Mutating a minibinder against a Salinisphaera ferritin-like protein

The target is a ferritin-like domain-containing protein from unclassified Salinisphaera.

Target sequence: MKNERVTVLDHAGDRTPSADPARLAGSPIGRRLHGDMARLFGRGDDNPARTVAHRRLRSSACRMLNQSIADCLDLQSQVRQLGWWLRGADYRAQRVLLADAAALIERQVGRLGQRIAALGGTAEGSVRQVAARSGLNDYPDPDADSTAQTDALVLAFGLVSQAMCDDAVELSERGDEVSARLSRRIAALLGGYHARLQPLLDRRSDIETRAPSIMCGQRG

Starting binder sequence: GLKEIEAFVDNAPELDEEQKEQAIIMIRILNLVQEEPNPEDKKAFFNQVKAKVKEQGKYGKIAKVAKRYYEKTGNKEGADLVENLMKD

Predicted complex (target, then binder):
């Protein structure tokens, strides 16, 4: 019978495991590293935008990004409009926040446009295109209740933020991680302003409750 | 965390959106290298990354942003790895 004790003949265990290339590649860190290296270095020489098979994916991404441009530009116009309506020293903090939001939105529209160009599309942000495409409701009348004006703006920020979150999920599912990350980042930035506007709503209501209406030319 | 890396890279004006994604991935790669406790394995992993960077030769802007990230976060090892990554 071949009932040999051959354990003495196997000296392979003498190697330090850290030097074995096969063990290195199979380690937990090695596997995660391989995945990220494939993502960074293993994309083909041509980006996917150059293949005919990816042309339809680029068109769909460009449509979503152009919708985001329209929603963002409409939102920016509403931010500016409220800023113009808030007059006096009592509203200084609110006007600063609204101006900051408008500037932020301007920068994000620029990023969206540049991404569309990189995908081979045409960015569409003219006033008439925005008016036809935006998913936002009209901003309330300047005579509307101040709570209604602020609530409408808060809702608009939330709607655009959520739409861009949803777009980010779809873009990721289609494999356009660059556009997905951009959309997700913009959604997070807008969501931050959504959260910051609520305290201003509370303060605006307090200010208007205490202050009498000022009617030019009606003082006796 | 990943949110902090994304926020930092998001504000790098010299990168387009594709380059921003590449910078985030490079930082993740170098963070993984730093996690390896065995010094010989760490060196071997780093050498694999460096070889690919040299082979393709297009990561200069991305590396500069990654180094700025590590300097801002106080990760001296990460900053040194980026600098070594770009040496010939």

All structures and changes in binding described here are computational predictions, unconfirmed by measurement.

1. What happens when the starting binder, the first template, receives p.Glu6Trp, p.Ile24Asn and p.Glu36Phe? Its Glu6 (helix 1) grazes target Arg181, Ile24 (helix 2) rests against that arginine, and loop residue Glu36 meets target Ile29. Prediction: Computed binding goes down sharply, and the template stays. The mutant cannot be placed reliably on the target, so there are no contacts to show which mutation is responsible.

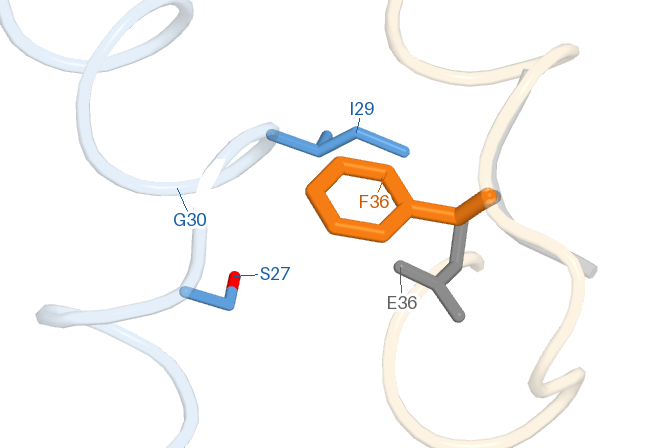
p.Glu36Phe is overlaid on the template's pose near target Ser27, Ile29 and Gly30, with the old side chain gray, the new one orange and target residues blue. The close-ups each come from a single predicted structure, whose polar contacts are dashed; some don't hold up in repeat predictions, and the text doesn't count them.

2. How does the binder fare with p.Lys3Glu, p.Gln22Lys and p.Ala51Ser? Gln22 (helix 2) lies against target Leu40, while Lys3 (helix 1) and Ala51 (helix 3) have no lasting target contact. Prediction: The mutant scores above the template and replaces it. Lys22 still meets target Leu40, and Glu3 and Ser51 find no steady partner, so the contacts leave the gain unexplained.

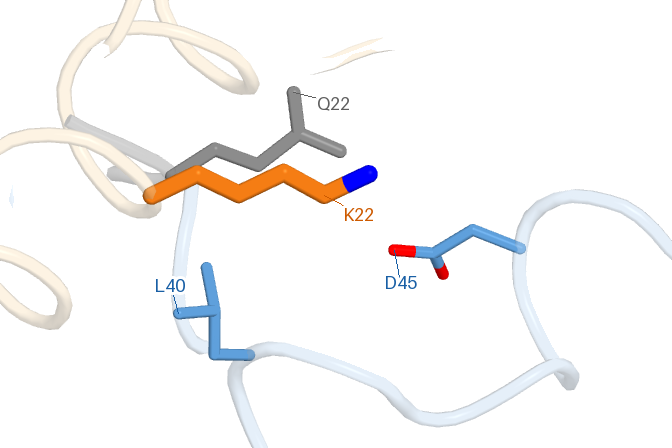
p.Gln22Lys is shown with target Leu40 and Asp45.

3. What do p.Ile24Tyr, p.Arg28His and p.Gln56Ile do together? Ile24 touches target Arg181, and Arg28 (helix 2) forms a salt bridge with target Asp36, close to the like-charged Arg39. Gln56 (helix 3) leans on target Phe41 and hydrogen-bonds to its backbone. Prediction: They are expected to hurt badly. The binder shifts, Tyr24 has no steady contact, His28 makes a hydrogen bond in place of the salt bridge, and Ile56 touches Phe41 without bonding to it. Binder Asp10 and Glu17 also lose their salt bridges to target Arg111. These lost polar links probably contribute.

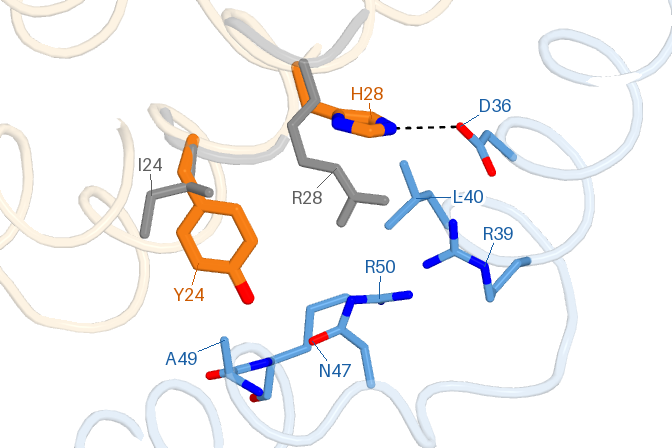
p.Arg28His and p.Ile24Tyr appear near target Asp36, Arg39 and Leu40, with the template overlaid on the mutant's pose.

4. What is the effect of p.Glu17Tyr alone? Glu17, in helix 2, forms salt bridges with target Arg111 and Arg181 and touches Leu182. Prediction: Computed binding falls steeply. Tyr17 lies against target Arg111, Gln114 and Arg115 and hydrogen-bonds to the Arg111 backbone. The binder moves, breaking the salt bridge from its Glu21 to target Arg39. A neutral ring seems a poor substitute for a carboxylate shared by two arginines.

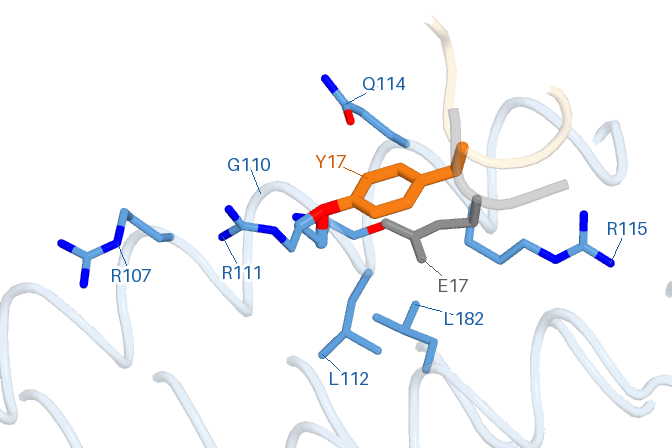
p.Glu17Tyr is drawn with target residues including Arg111, Gln114, Arg115 and Leu182.

5. How do p.Ile29Trp and p.Gln48Glu affect the design? Binder Ile29 (helix 2) nestles among target Leu33, Asp36, Met37 and Leu40, while Gln48 (helix 3) skims target Leu24 and Met37. Prediction: This mutant scores below the template. Trp29 reaches target Phe41 but leaves Asp36, and Glu48 hydrogen-bonds to target His34. Binder Ile25 and Val49 lose contact with target Asp36 and Met37 respectively, suggesting that the bulky indole disturbs its neighbours' fit.

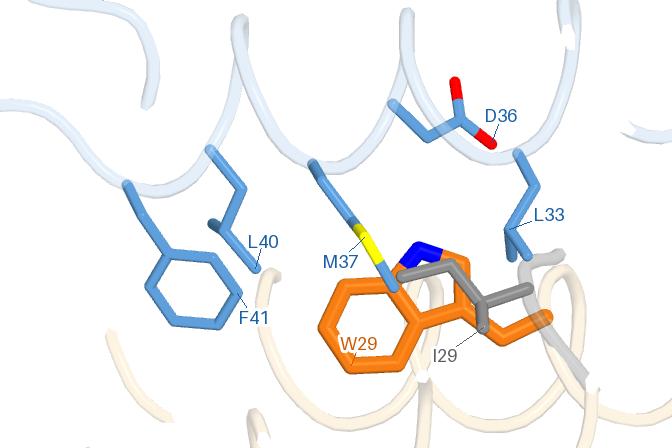
p.Ile29Trp is shown among target Leu33, Asp36, Met37, Leu40 and Phe41.

6. What follows from p.Lys20Glu with p.Phe45Arg? Lys20 (helix 2) sits near the like charge of target Arg111, and Phe45 (helix 3) covers target Leu24, Ile29, Gly30 and Leu33. Prediction: The pair is predicted to be very damaging. This is despite salt bridges from Glu20 to target Arg181 and Arg185, and hydrogen bonds from Arg45 to target Ser27 and the Leu24 backbone. Placing a charge on a greasy patch may cost more than these bonds repay. Binder Asp10 also loses its bridge to Arg111.

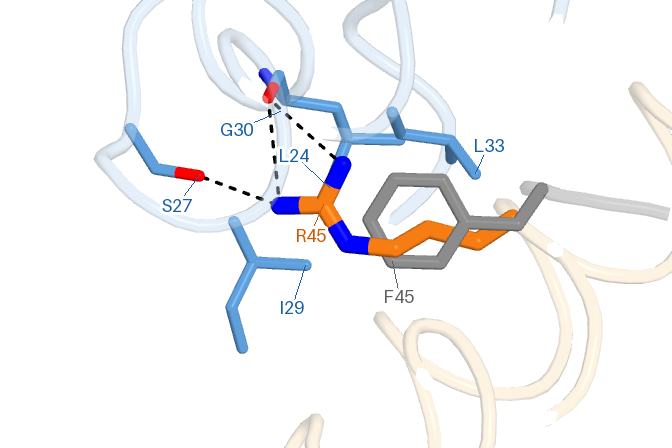
p.Phe45Arg appears beside target Leu24, Ser27, Ile29, Gly30 and Leu33.

7. Where do p.Lys22Tyr, p.Glu35Asp and p.Phe45Ile leave the binder? Lys22 touches target Leu40, Glu35 (helix 2) pairs with target Arg32, and Phe45 spans the hydrophobic patch around target Leu24 and Leu33. Prediction: Computed binding goes down. Tyr22 keeps the Leu40 contact, but Asp35 has no steady partner and Ile45 reaches only Leu33. Both smaller side chains probably fall short of the surfaces their predecessors reach.

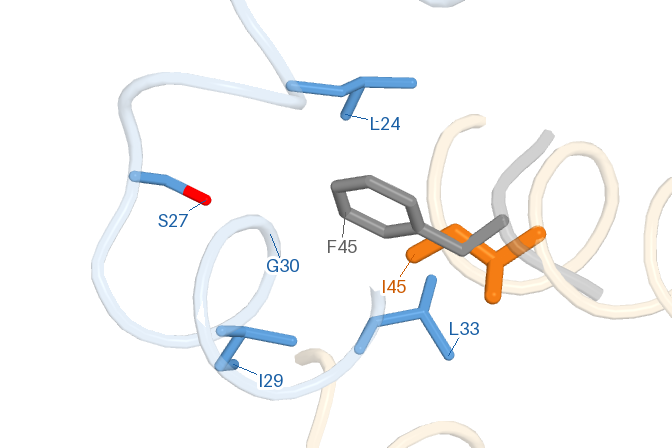
p.Phe45Ile is drawn with target Leu24, Ser27, Ile29, Gly30 and Leu33.

8. What comes of p.Glu6Arg and p.Lys22Leu? Glu6 brushes target Arg181, and Lys22 rests on target Leu40. Prediction: The mutant scores far below the template. Leu22 retains Leu40, but the binder repositions, its Asp10 and Glu17 leaving target Arg111 for Arg56, which also lies near the new Arg6. A positive charge on helix 1 may be unwelcome beside the target's cluster of Arg111, Arg181 and Arg185.

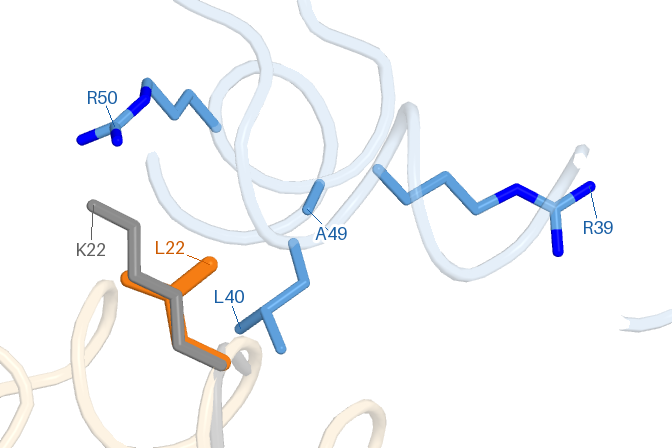
p.Lys22Leu appears near target Arg39, Leu40, Ala49 and Arg50, with the template overlaid on the mutant's pose.

9. How does a mutant with p.Glu18Thr, p.Asp41Leu and p.Val49Trp compare? Glu18 (helix 2) is near the like-charged target Asp45. In helix 3, Asp41 pairs with target Arg23 and touches Leu24, while Val49 sits against target Met37 and Phe41. Prediction: Its predicted binding is much weaker, and no dependable binding arrangement emerges. A lost salt bridge and crowding by tryptophan are plausible causes, but there are no modelled contacts to check them against.

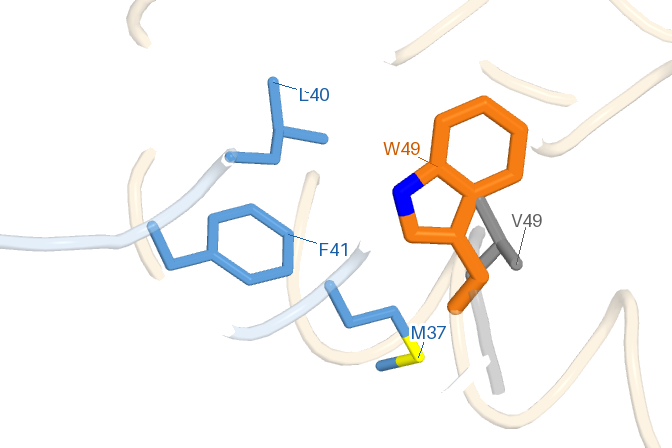
p.Val49Trp is shown with target Met37, Leu40 and Phe41.

10. What about p.Glu18Asp, p.Lys52Ile and p.Gln56Asp? Glu18 lies near target Asp45, Lys52 (helix 3) runs along target Met37 and Phe41, and Gln56 hydrogen-bonds to the Phe41 backbone. Prediction: The combination is expected to hurt greatly. Ile52 keeps both partners, but Asp18 only grazes target Val178 and Asp56 hardly reaches Phe41. Aspartate is shorter than glutamine and lacks its hydrogen-bond donor, so the lost backbone bond is a likely contributor.

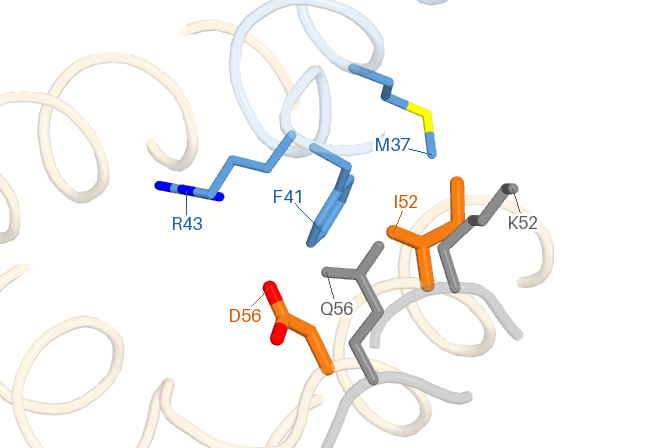
p.Lys52Ile and p.Gln56Asp appear with target Met37, Phe41 and Arg43.

11. Do p.Glu17Asp, p.Glu36Asp and p.Glu40Lys alter the picture? Glu17 bridges target Arg111 and Arg181 and touches Leu182, Glu36 meets target Ile29, and Glu40 (helix 3) skims target Ser18. Prediction: Computed binding goes down a long way. Asp36 and Lys40 keep the old contacts, whereas Asp17 holds only Arg111. This suggests that position 17 needs glutamate's length as well as its charge, though the mutation is not tested alone.

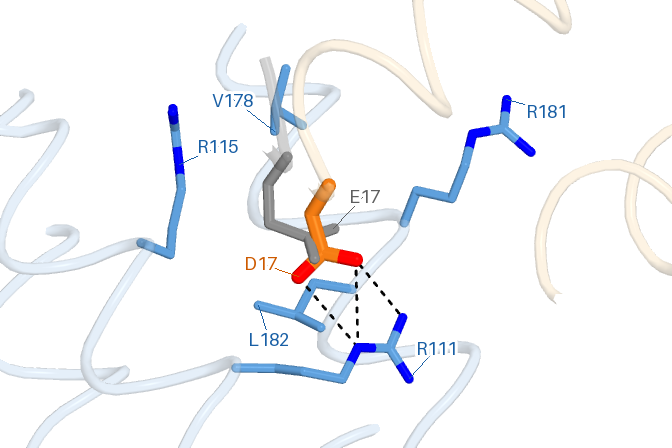
p.Glu17Asp is drawn with target Arg111, Arg115, Val178, Arg181 and Leu182.

12. What results from p.Gly1Ser and p.Asn11Glu? Neither Gly1, at the binder's tip, nor Asn11, in helix 1, contacts the target consistently. Prediction: The pair is predicted to be advantageous, and this mutant becomes the template. Ser1 remains free and Glu11 just reaches target Arg107. Binder Glu6 and Asp10 settle against target Arg185 and Arg111 respectively, although Glu21 loses a salt bridge to target Arg181. Extra negative charge may suit this arginine-rich surface, but neither mutation can be credited separately.

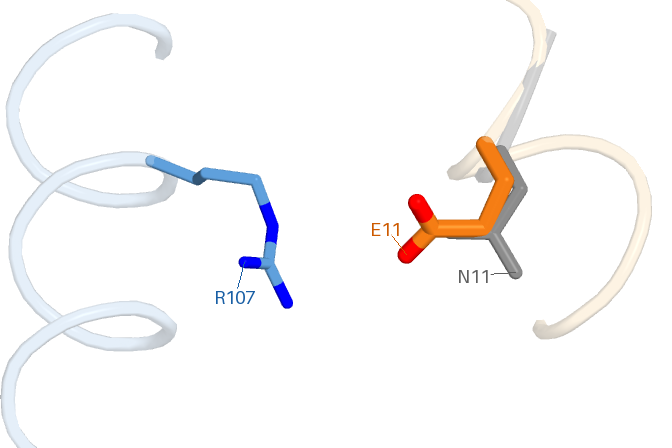
p.Asn11Glu is shown beside target Arg107.

13. What does p.Glu21His do by itself? Glu21, in helix 2, forms a salt bridge with target Arg39, lies against target Glu177 and Val178, and hydrogen-bonds to the Val178 backbone. Prediction: Computed binding goes up, making this the new template. His21 still rests on Glu177 and Val178 but makes neither polar link. Removing a negative charge next to Glu177 may be worth more than the bonds given up.

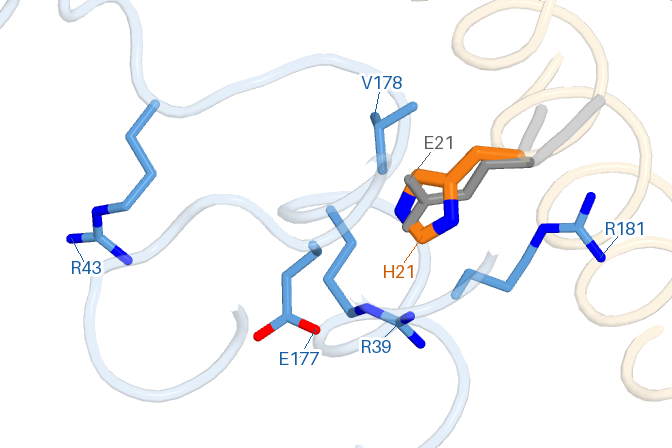
p.Glu21His appears with target Arg39, Arg43, Glu177, Val178 and Arg181.

14. How does the design respond to p.Asp10Glu and p.Val53Pro? Asp10 (helix 1) forms salt bridges with target Arg111, Arg181 and Arg185, and Val53 (helix 3) touches target Phe41. Prediction: The mutant scores far below the template. Glu10 preserves those bridges, but Pro53 scarcely meets Phe41, and binder Gln56 loses its hydrogen bond to that residue's backbone. Proline may distort helix 3, although binder Glu6 and Glu17 also lose some contact with the target's arginines.

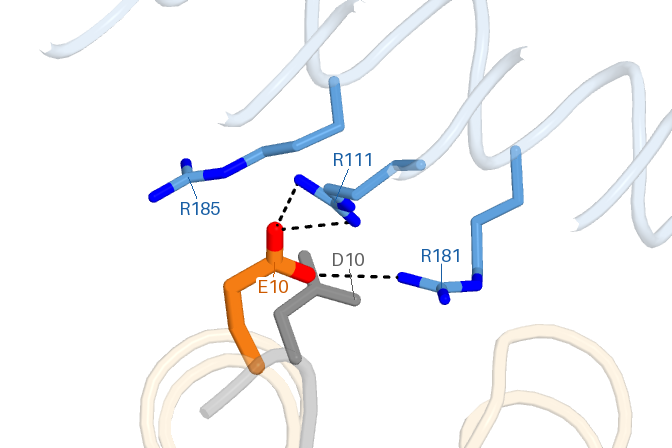
p.Asp10Glu is drawn with target Arg111, Arg181 and Arg185.

15. What if the template takes p.Lys22Met and p.Phe45Leu? Lys22 contacts target Leu40, and Phe45 lies across target Leu24, Ile29, Gly30 and Leu33. Prediction: The mutant's predicted binding is weaker. Met22 stays on Leu40, while Leu45, like isoleucine earlier, touches only Leu33. Hydrophobic character without the breadth of a ring appears insufficient for this patch.

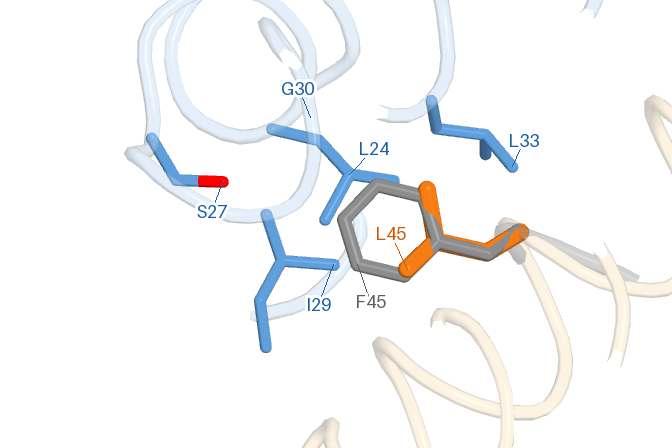
p.Phe45Leu is shown near target Leu24, Ser27, Ile29, Gly30 and Leu33.

16. What is the joint effect of p.Glu36Leu, p.Gln56Phe and p.Tyr59Glu? Glu36 touches target Ile29, Gln56 bonds to the backbone of target Phe41, and loop residue Tyr59 leans on target Leu40 and Phe41. Prediction: They are expected to hurt. Leu36 spreads over target Leu24, Ile29 and Leu33, but binder Phe45 loses target Ile29 and Gly30. Phe56 meets Phe41 without the hydrogen bond, and Glu59 has no steady contact. These losses seem to outweigh the leucine's added packing.

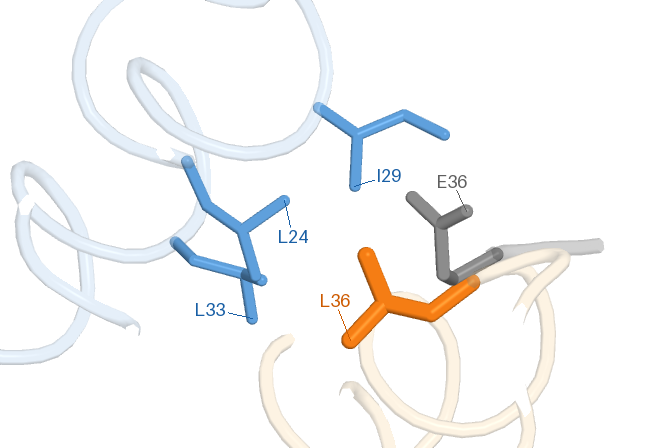
p.Glu36Leu appears beside target Leu24, Ile29 and Leu33.

17. How do p.Glu3Lys, p.Glu17Asp and p.Phe45Tyr play out? In this template Glu3 pairs with target Arg185, and Glu17 bridges target Arg111 and Arg181 while touching Arg115 and Leu182. Phe45 covers the patch around target Leu24. Prediction: Computed binding drops heavily. Tyr45 keeps the ring's contacts and adds hydrogen bonds to target Ser27 and the Leu24 and Gly30 backbones. However, Lys3 loses its partner and Asp17 again holds only Arg111. Poorer pairing with the arginines is the likely cause, leaving tyrosine's own effect unknown.

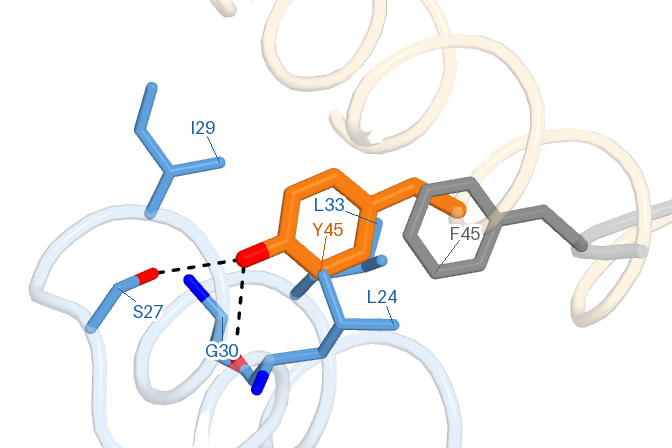
p.Phe45Tyr is drawn with target Leu24, Ser27, Ile29, Gly30 and Leu33.

The best design is mutant 13, which carries p.Gly1Ser, p.Lys3Glu, p.Asn11Glu, p.Glu21His, p.Gln22Lys and p.Ala51Ser. Its predicted binding is far stronger than the starting binder's, and its interface is modelled with confidence.

Final binder sequence: SLEEIEAFVDEAPELDEEQKHKAIIMIRILNLVQEEPNPEDKKAFFNQVKSKVKEQGKYGKIAKVAKRYYEKTGNKEGADLVENLMKD

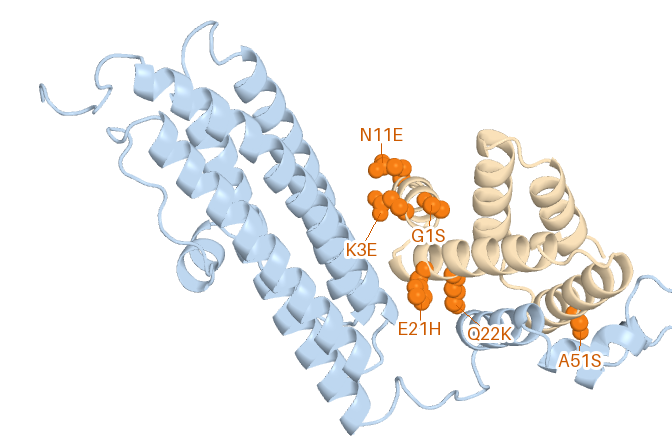
The whole final complex shows the target in pale blue and the binder in pale orange, with side chains that differ from the start as orange spheres.

What does this target want from a binder? The predictions favor acidic side chains at binder positions 3, 6, 10 and 17, facing target Arg111, Arg181 and Arg185. Glutamate at 17 has the firmest support, since tyrosine alone and both mutants containing aspartate there score far lower. At position 21, beside target Glu177, histidine is favored over glutamate.

Along the target's hydrophobic stretch, the predictions favor a broad, uncharged ring such as binder Phe45 over target Leu24, Ile29, Gly30 and Leu33. Binder Ile25, Ile29, Val49 and Val53 supply compact packing around target Met37, Leu40 and Phe41, joined by binder Lys52 and Tyr59. Polar links border this surface: binder Arg28, Glu35 and Asp41 pair with target Asp36, Arg32 and Arg23 respectively, and binder Gln56 bonds to the backbone of target Phe41.

The remaining warnings come from combined mutations and are less certain. The predictions argue against positive charge at binder position 3 or 6, shorter acids at 17 or 35, tryptophan at 29 or 49, a charged or smaller residue at 45, proline at 53, and loss of the amide at 56.